# Designing a minibinder against methionine–tRNA ligase

The target is methionine–tRNA ligase from the Microgenomates group, possibly a single domain of it: MKDSVSFDDFSKIDFRVGKVVKAENIEGADTLMRLTVDFGSLGERVILSGIKKWYKPKDLKGGSFIFVFNLEPKKMLGEESQGMIMAAEDDASENCVLLIPDKPIAPGTKVH

The starting design is a minibinder of 78 residues: GKLTDEEVKKLLKKILMYFEDKAFYYWENPFRPDKEETKRIVRKYLRELRKIKREHPEFSEEIEELFDEAEEVLEKIQ

Computed backbone of the complex, before any changes:
């Protein structure tokens, strides 16, 4: 179990709804999927995620999910990923499920 | 037999993709399973990289970078 965090530390994380407008497998990558995510007025981003074991691109395209928006950029093989799709994953990694809004809501909407 | 330069380049790219993919995967969730299988494959690629380095010393700088990437994977999975 992780240590407690202050509300100020929690408040530094910018969570947003994002709409996946494109999802692609990356040739040669065992786990990584490339997501092009629309955050409304904040623009589009590429976000990489190691969810290929549990999801195919068609499962994500057009869907809205919860993201960490203000993650420091991370580079691999000429790609830059800035953000992280939020998931619930059991201890054995048998199930990894993405988090969705329970009702339609605009891309870029703040999450708290 | 000795690989051509093109075959070496393709193999090094494949190995780099594997290392970066796994480093990212375990960075997302350090508790993910299959760490022993990942270690086995990383060690297999390290043996292949040492062979390529002996047979193709012109690729030594690139291979040294791959040794660093392998270490990052192993650090993530401890």
């Amino acid at each position: 179990m992780k240590d407690s965090v202050s509300f100020d530390d929690f408040s530094k994380i910018d969570f947003r709804v994002g709409k996946v407008v494109k999802a692609e497998n990356i040739e040669g990558a065992d786990t990584l999927m490339r997501l092009t995510v629309d955050f409304g007025s904040l623009g589009e981003r590429v976000i990489l995620s190691g969810i290929k074991k549990w999801y195919k691109p068609k499962d994500l395209k057009g869907g809205s999910f919860i993201f960490v928006f203000n993650l420091e950029p991370k580079k691999m093989l000429g790609e830059e990923s800035q953000g992280m799709i939020m998931a619930a994953e059991d201890d054995a990694s048998e199930n990894c499920v993405l988090l969705i809004p329970d009702k339609p809501i605009a891309p870029g909407t703040k999450v708290h | 037999g000795k690989l051509t330069d093109e075959e070496v380049k393709k193999l090094l790219k494949k190995i780099l993709m594997y290392f970066e993919d796994k480093a990212f995967y375990y960075w997302e969730n350090p508790f993910r399973p299959d760490k022993e299988e990942t270690k086995r494959i990383v060690r297999k690629y390290l043996r292949e990289l040492r062979k390529i380095k002996r047979e193709h010393p012109e690729f030594s700088e690139e291979i040294e970078e791959l040794f660093d990437e392998a270490e990052e994977v192993l650090e993530k999975i401890q």

The target site combines strand residues, including Leu48, Ser49, Lys74, Met76 and Glu89, with loop residues such as Ala29 to Leu32, Gly50, Trp54 and Leu77. The starting design meets it with helix 1 and the following loop. Below, residues belong to the binder unless marked as the target's.

All structures and outcomes come from a model's predictions, not from laboratory measurement. Each mutant is built on and compared with the current lead, initially the starting design.

## 1. Position 21

Problem: What happens with glutamate in place of Asp21, on helix 1?

Solution: The mutant is inferior by the score. Aspartate hydrogen-bonds to the target's Thr31 and to the backbone of target residues 30 to 32. Glutamate keeps these bonds, but Phe24 loses target Met76 and Tyr25 loses target Trp54. The longer side chain may disturb how the helix sits.

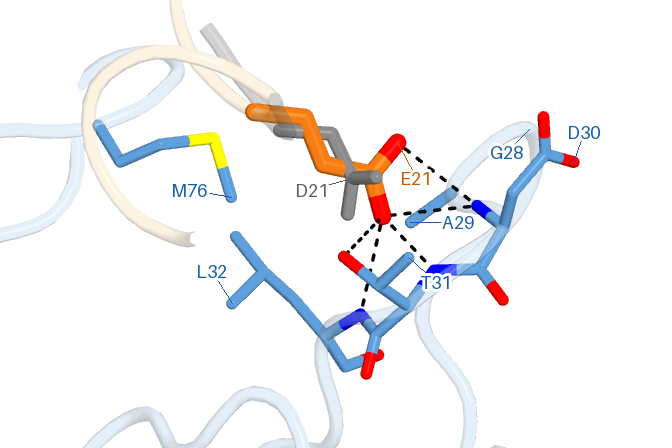
Glutamate in place of Asp21 near target Asp30, Thr31 and Leu32, with the old side chain gray, the new one orange and target residues blue. Throughout, dashed lines are the polar contacts of just the one model drawn; the text follows the consensus of the predictions, so the two can differ.

## 2. Position 32

Problem: How does methionine fare in place of Arg32, in the loop?

Solution: The predicted effect is strongly negative. Arginine lies against the target's Trp54 and forms a salt bridge with its Glu89. Methionine keeps only Trp54, which suggests that a long, greasy side chain cannot make up for the missing charge.

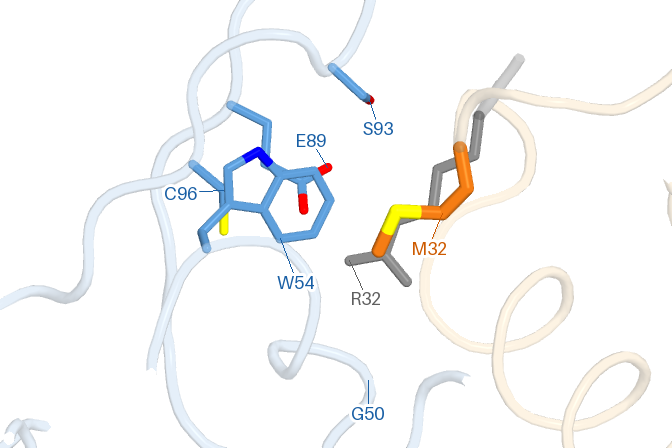
Methionine in place of Arg32, with target Trp54 and Glu89.

## 3. Position 21

Problem: What about valine in place of Asp21?

Solution: This mutant ranks lower. Valine touches target Ala29 and Leu32 and removes a like charge beside target Asp30, which now pairs with Lys22. However, it makes none of aspartate's hydrogen bonds. Taken with the glutamate result, this suggests the loop prefers a side chain that is both short and polar.

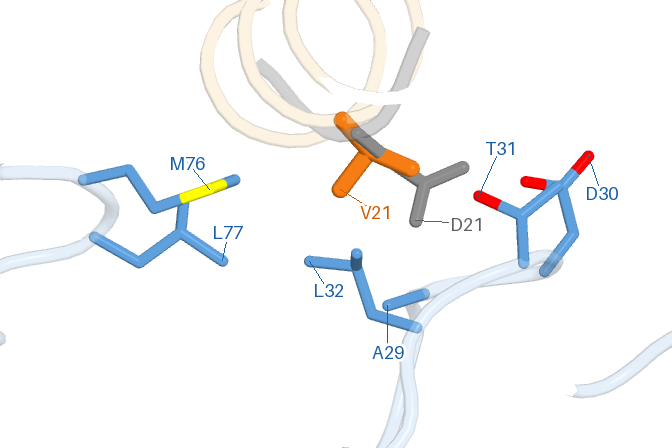
Valine in place of Asp21, with target Ala29, Asp30, Thr31 and Leu32.

## 4. Positions 28 and 32

Problem: What follows from glutamine in place of Glu28, on helix 1, and proline in place of Arg32?

Solution: The mutant is far less likely to bind, by the model, which cannot place it reliably. In the current lead, Glu28 rests on target Ser49 and hydrogen-bonds to the backbone of target Gly50. Proline cannot form arginine's salt bridge and restricts the backbone, but the two replacements cannot be judged separately.

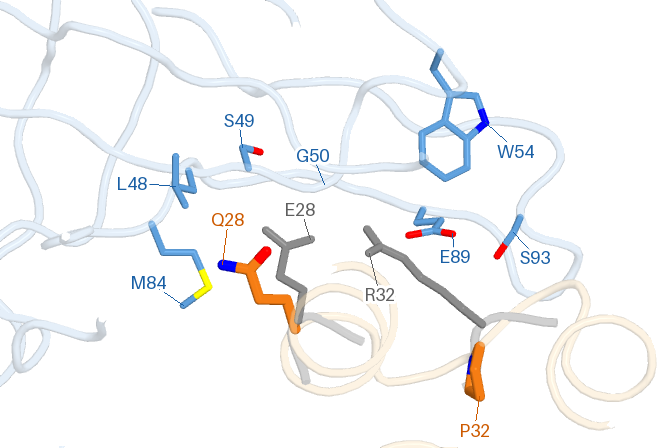
Glutamine in place of Glu28 and proline in place of Arg32, with target Ser49, Gly50, Trp54 and Glu89.

## 5. Position 25

Problem: How does lysine do in place of Tyr25, on helix 1?

Solution: A much weaker binder is expected. Tyrosine covers the target's Thr31, Gly50 and Trp54, whereas lysine reaches only Thr31. A broad ring probably suits this surface better than a thin, charged chain.

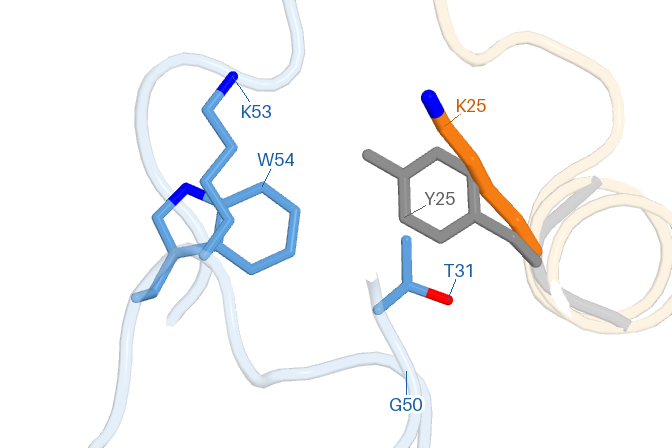
Lysine in place of Tyr25, with target Thr31, Gly50 and Trp54.

## 6. Position 33

Problem: What is the effect of threonine in place of Pro33, in the loop?

Solution: The ranking is essentially unchanged, and the current lead stays. Proline touches target Ala92 and Ser93, and threonine only Ala92. Neither the ring nor the Ser93 contact seems essential.

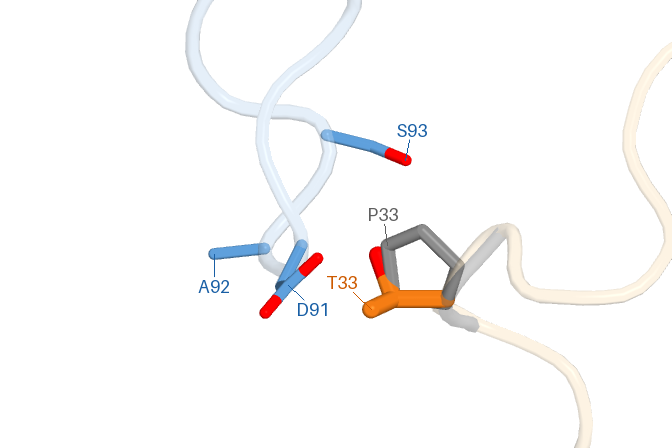
Threonine in place of Pro33, with target Ala92 and Ser93.

## 7. Positions 66 and 69

Problem: On helix 3, what comes of phenylalanine in place of Leu66 and alanine in place of Glu69?

Solution: The mutant is superior by the score and becomes the current lead. Neither position touches the target consistently, before or after, so contacts do not explain the gain. Alanine favors helices and phenylalanine adds hydrophobic bulk, but neither can be credited alone.

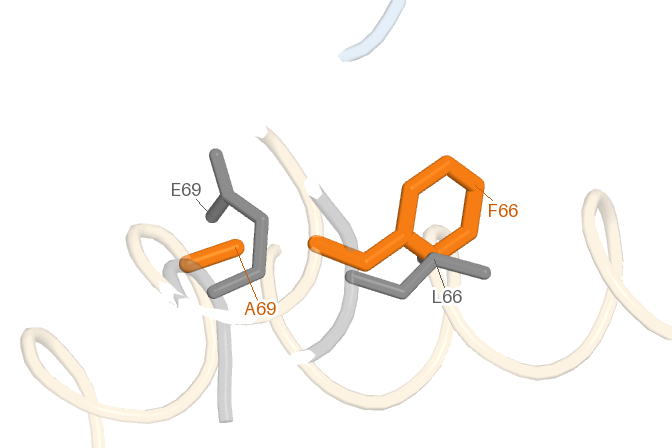
Phenylalanine in place of Leu66 and alanine in place of Glu69, with no target residue near enough to draw.

## 8. Position 28

Problem: What happens with aspartate in place of Glu28?

Solution: The mutant ranks far lower. Aspartate retains the charge and the hydrogen bond to the backbone of target Gly50, but no longer rests on target Ser49. Glutamate's extra methylene may be what lets it make both contacts at once.

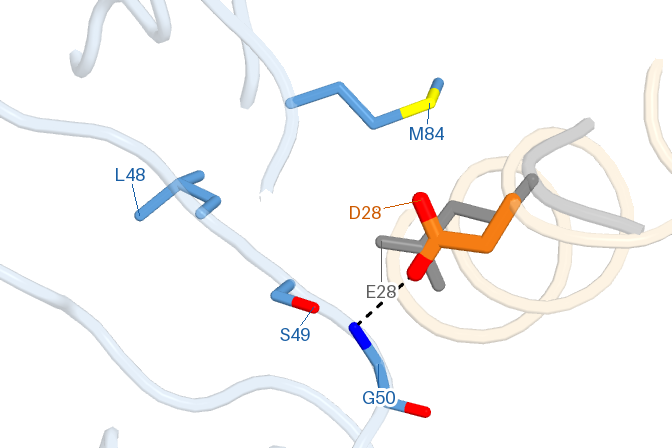
Aspartate in place of Glu28, with target Ser49 and Gly50.

## 9. Position 20

Problem: How does isoleucine fare in place of Glu20, on helix 1?

Solution: The predicted effect is positive, and this mutant takes over as the current lead. Glutamate lies against target Met76 and Leu77 and hydrogen-bonds to the latter's backbone. Isoleucine gives up that bond and sits against target Leu77 and Glu79. Meanwhile, Ala23 meets target Met76 and Glu28 gains a hydrogen bond to target Ser49. A nonpolar side chain plausibly suits this greasy patch, and it removes a negative charge near target Glu79.

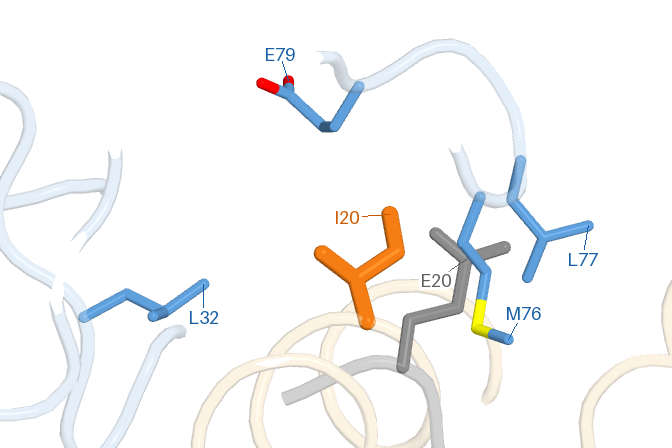
Isoleucine in place of Glu20, with target Met76, Leu77 and Glu79.

## 10. Positions 24 and 33

Problem: What results from methionine in place of Phe24, on helix 1, and glutamate in place of Pro33?

Solution: By the model, this mutant is less likely to bind. Phenylalanine fits among the target's Leu32, Leu48, Lys74, Glu79 and Ser81. Methionine keeps Leu32 and Lys74 and adds Met76, but loses the rest. Glutamate leaves target Ser93 and only grazes Ala92. Poorer filling at position 24 is a plausible cause, though the new charge at 33 could contribute.

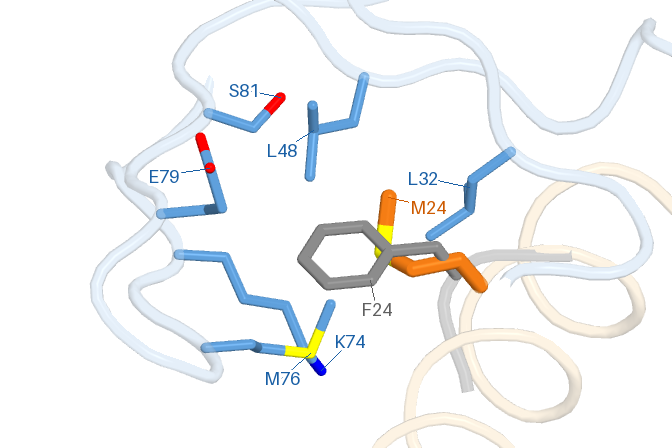
Methionine in place of Phe24, with target Leu32, Leu48, Lys74 and Met76.

## 11. Positions 32 and 69

Problem: What about aspartate in place of Arg32 with serine in place of Ala69?

Solution: The mutant is far inferior by the score, and no dependable binding arrangement emerges. Aspartate would offer target Glu89 a like charge instead of a partner. Serine adds polarity where Ala69, in the current lead, now touches target Met76 and Leu77. Either could hurt.

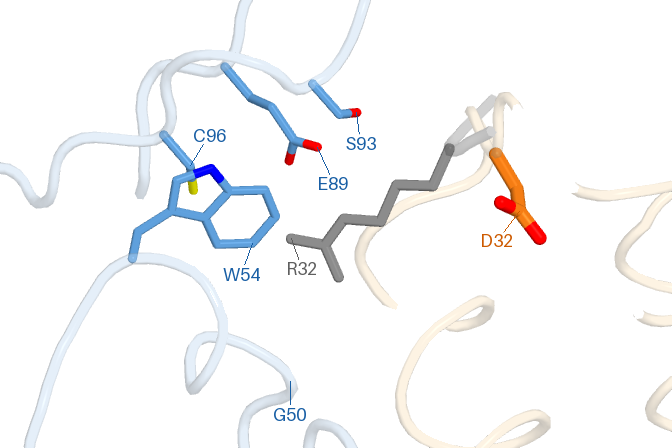
Aspartate in place of Arg32, laid onto the earlier design's pose, with target Trp54 and Glu89.

## 12. Positions 16 and 76

Problem: What follows from lysine in place of Leu16, on helix 1, and leucine in place of Lys76, on helix 3?

Solution: This mutant is expected to be a stronger binder and becomes the current lead. Lysine touches target Leu77 as leucine does, presumably through its hydrocarbon stem, while binder position 76 has no lasting target contact either way. Ile20 gains target Met76, but the contacts reveal little about which replacement helps.

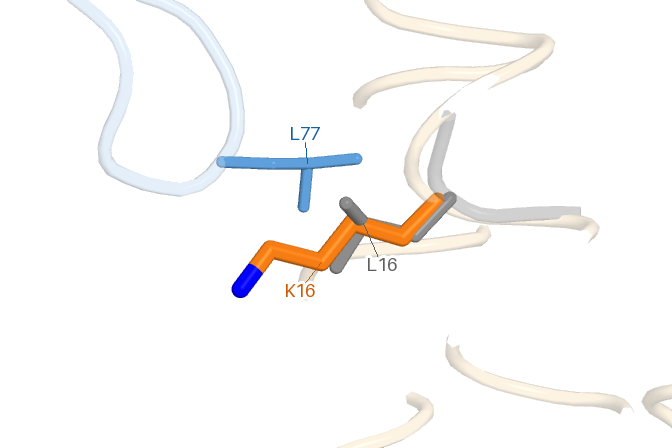
Lysine in place of Leu16, with target Leu77.

## 13. Positions 29 and 65

Problem: What comes of tyrosine in place of Asn29, in the loop, and histidine in place of Glu65, on helix 3?

Solution: The predicted effect is about neutral, so neither is kept. Asparagine hydrogen-bonds to target Glu89, while tyrosine leans on that residue and bonds to its backbone, perhaps an even trade. Position 65 only brushes target Leu77 in both designs.

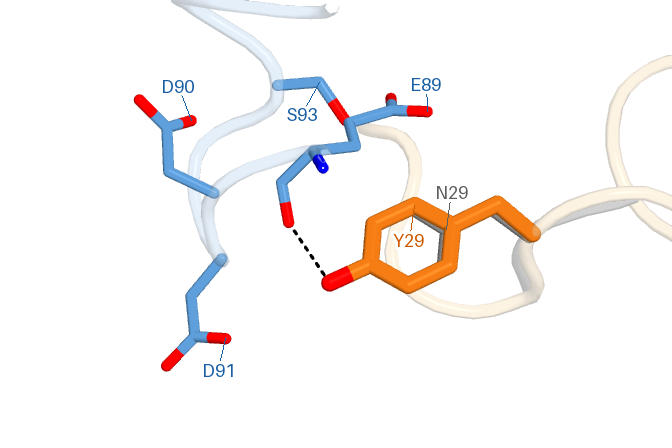
Tyrosine in place of Asn29, with target Glu89 and Asp90.

## 14. Positions 23 and 24

Problem: On helix 1, how does leucine do in place of Ala23, with aspartate in place of Phe24?

Solution: The mutant ranks much lower. Leucine keeps alanine's contact with target Met76. Aspartate forms a salt bridge with target Lys74 but loses target Leu48, Glu79 and Ser81. The binder also shifts, pulling Met17 off target Gly28 and Ala29. A small acid probably suits this partly hydrophobic pocket poorly, although leucine's bulk may share the blame.

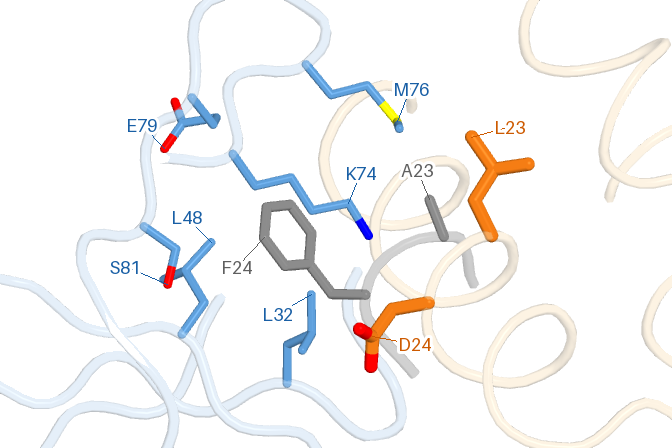
Aspartate in place of Phe24 and leucine in place of Ala23, with target Leu32, Leu48, Lys74 and Met76.

## 15. Positions 32 and 66

Problem: What happens with threonine in place of Arg32 and glycine in place of Phe66?

Solution: Binding becomes far less likely, by the model. Threonine holds neither target Trp54 nor Glu89, and Asn29 also loses its bond to Glu89. Glycine gives up the contact that Phe66 now makes with target Leu77 and may loosen helix 3. Both losses could matter.

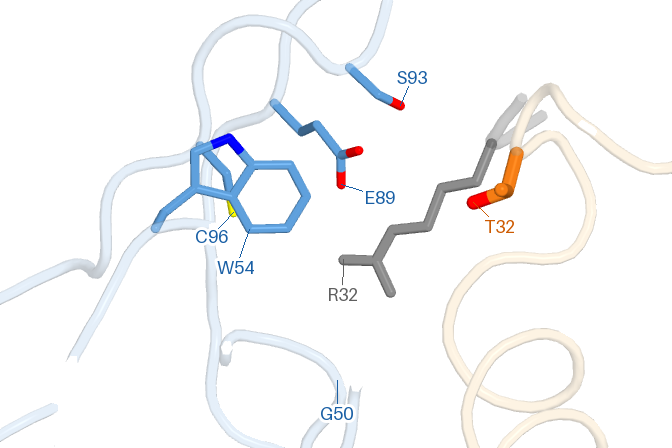
Threonine in place of Arg32, with target Trp54 and Glu89.

## 16. Position 32

Problem: How does isoleucine fare in place of Arg32?

Solution: The predicted effect is sharply negative. Isoleucine keeps no stable target contact, Trp27 loses target Met84, and Pro33 loses target Ser93. As with methionine, the missing salt bridge to target Glu89 is the likely cause.

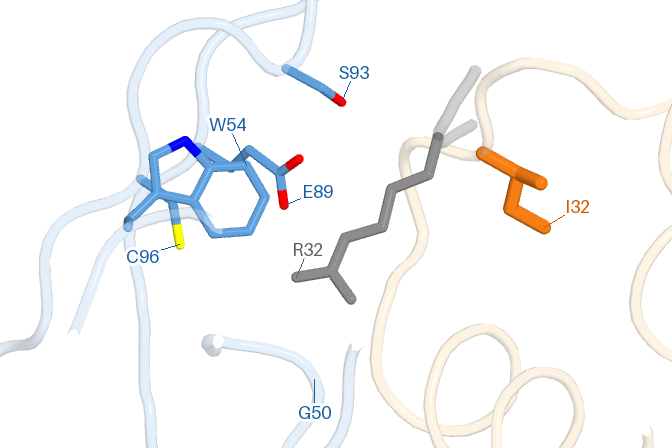
Isoleucine in place of Arg32, with target Trp54 and Glu89.

## What this target wants

The best design is mutant 12, which carries Lys16, Ile20, Phe66, Ala69 and Leu76. It ranks far higher than the start, and its interface is predicted with confidence. Its sequence is: GKLTDEEVKKLLKKIKMYFIDKAFYYWENPFRPDKEETKRIVRKYLRELRKIKREHPEFSEEIEEFFDAAEEVLELIQ

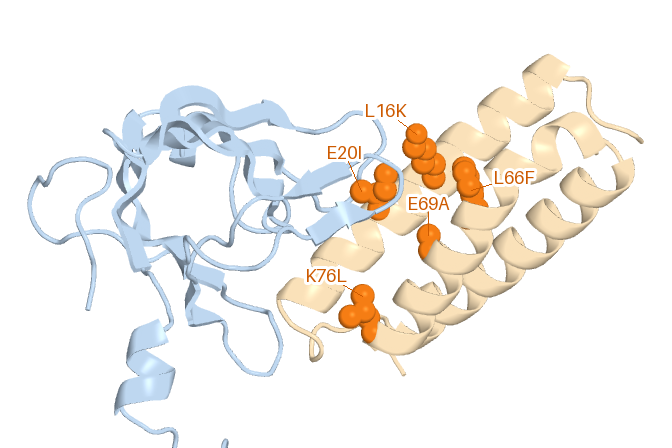
The final complex, with the target pale blue, the binder pale orange and side chains that differ from the start as orange spheres.

The predictions favor three polar anchors: a short aspartate at 21 for the target's loop at 30 to 32, a longer glutamate at 28 for target Ser49 and Gly50, and arginine at 32 for target Glu89 and Trp54. Between them, they favor aromatic rings, with Tyr25 over target Thr31 and Gly50 and, on less direct evidence, Phe24 by target Leu32 and Leu48. Trp27 rests on target Leu71, Lys74 and Met84, but is untested.

Around target Met76 and Leu77, the model prefers nonpolar packing, most clearly from Ile20, with Phe66 and Ala69 supported only as a pair. Positions 29, 33 and 65 appear to allow some variation. The predictions argue against removing Arg32, changing the length of the acids at 21 and 28, or trading the rings at 24 and 25 for charges.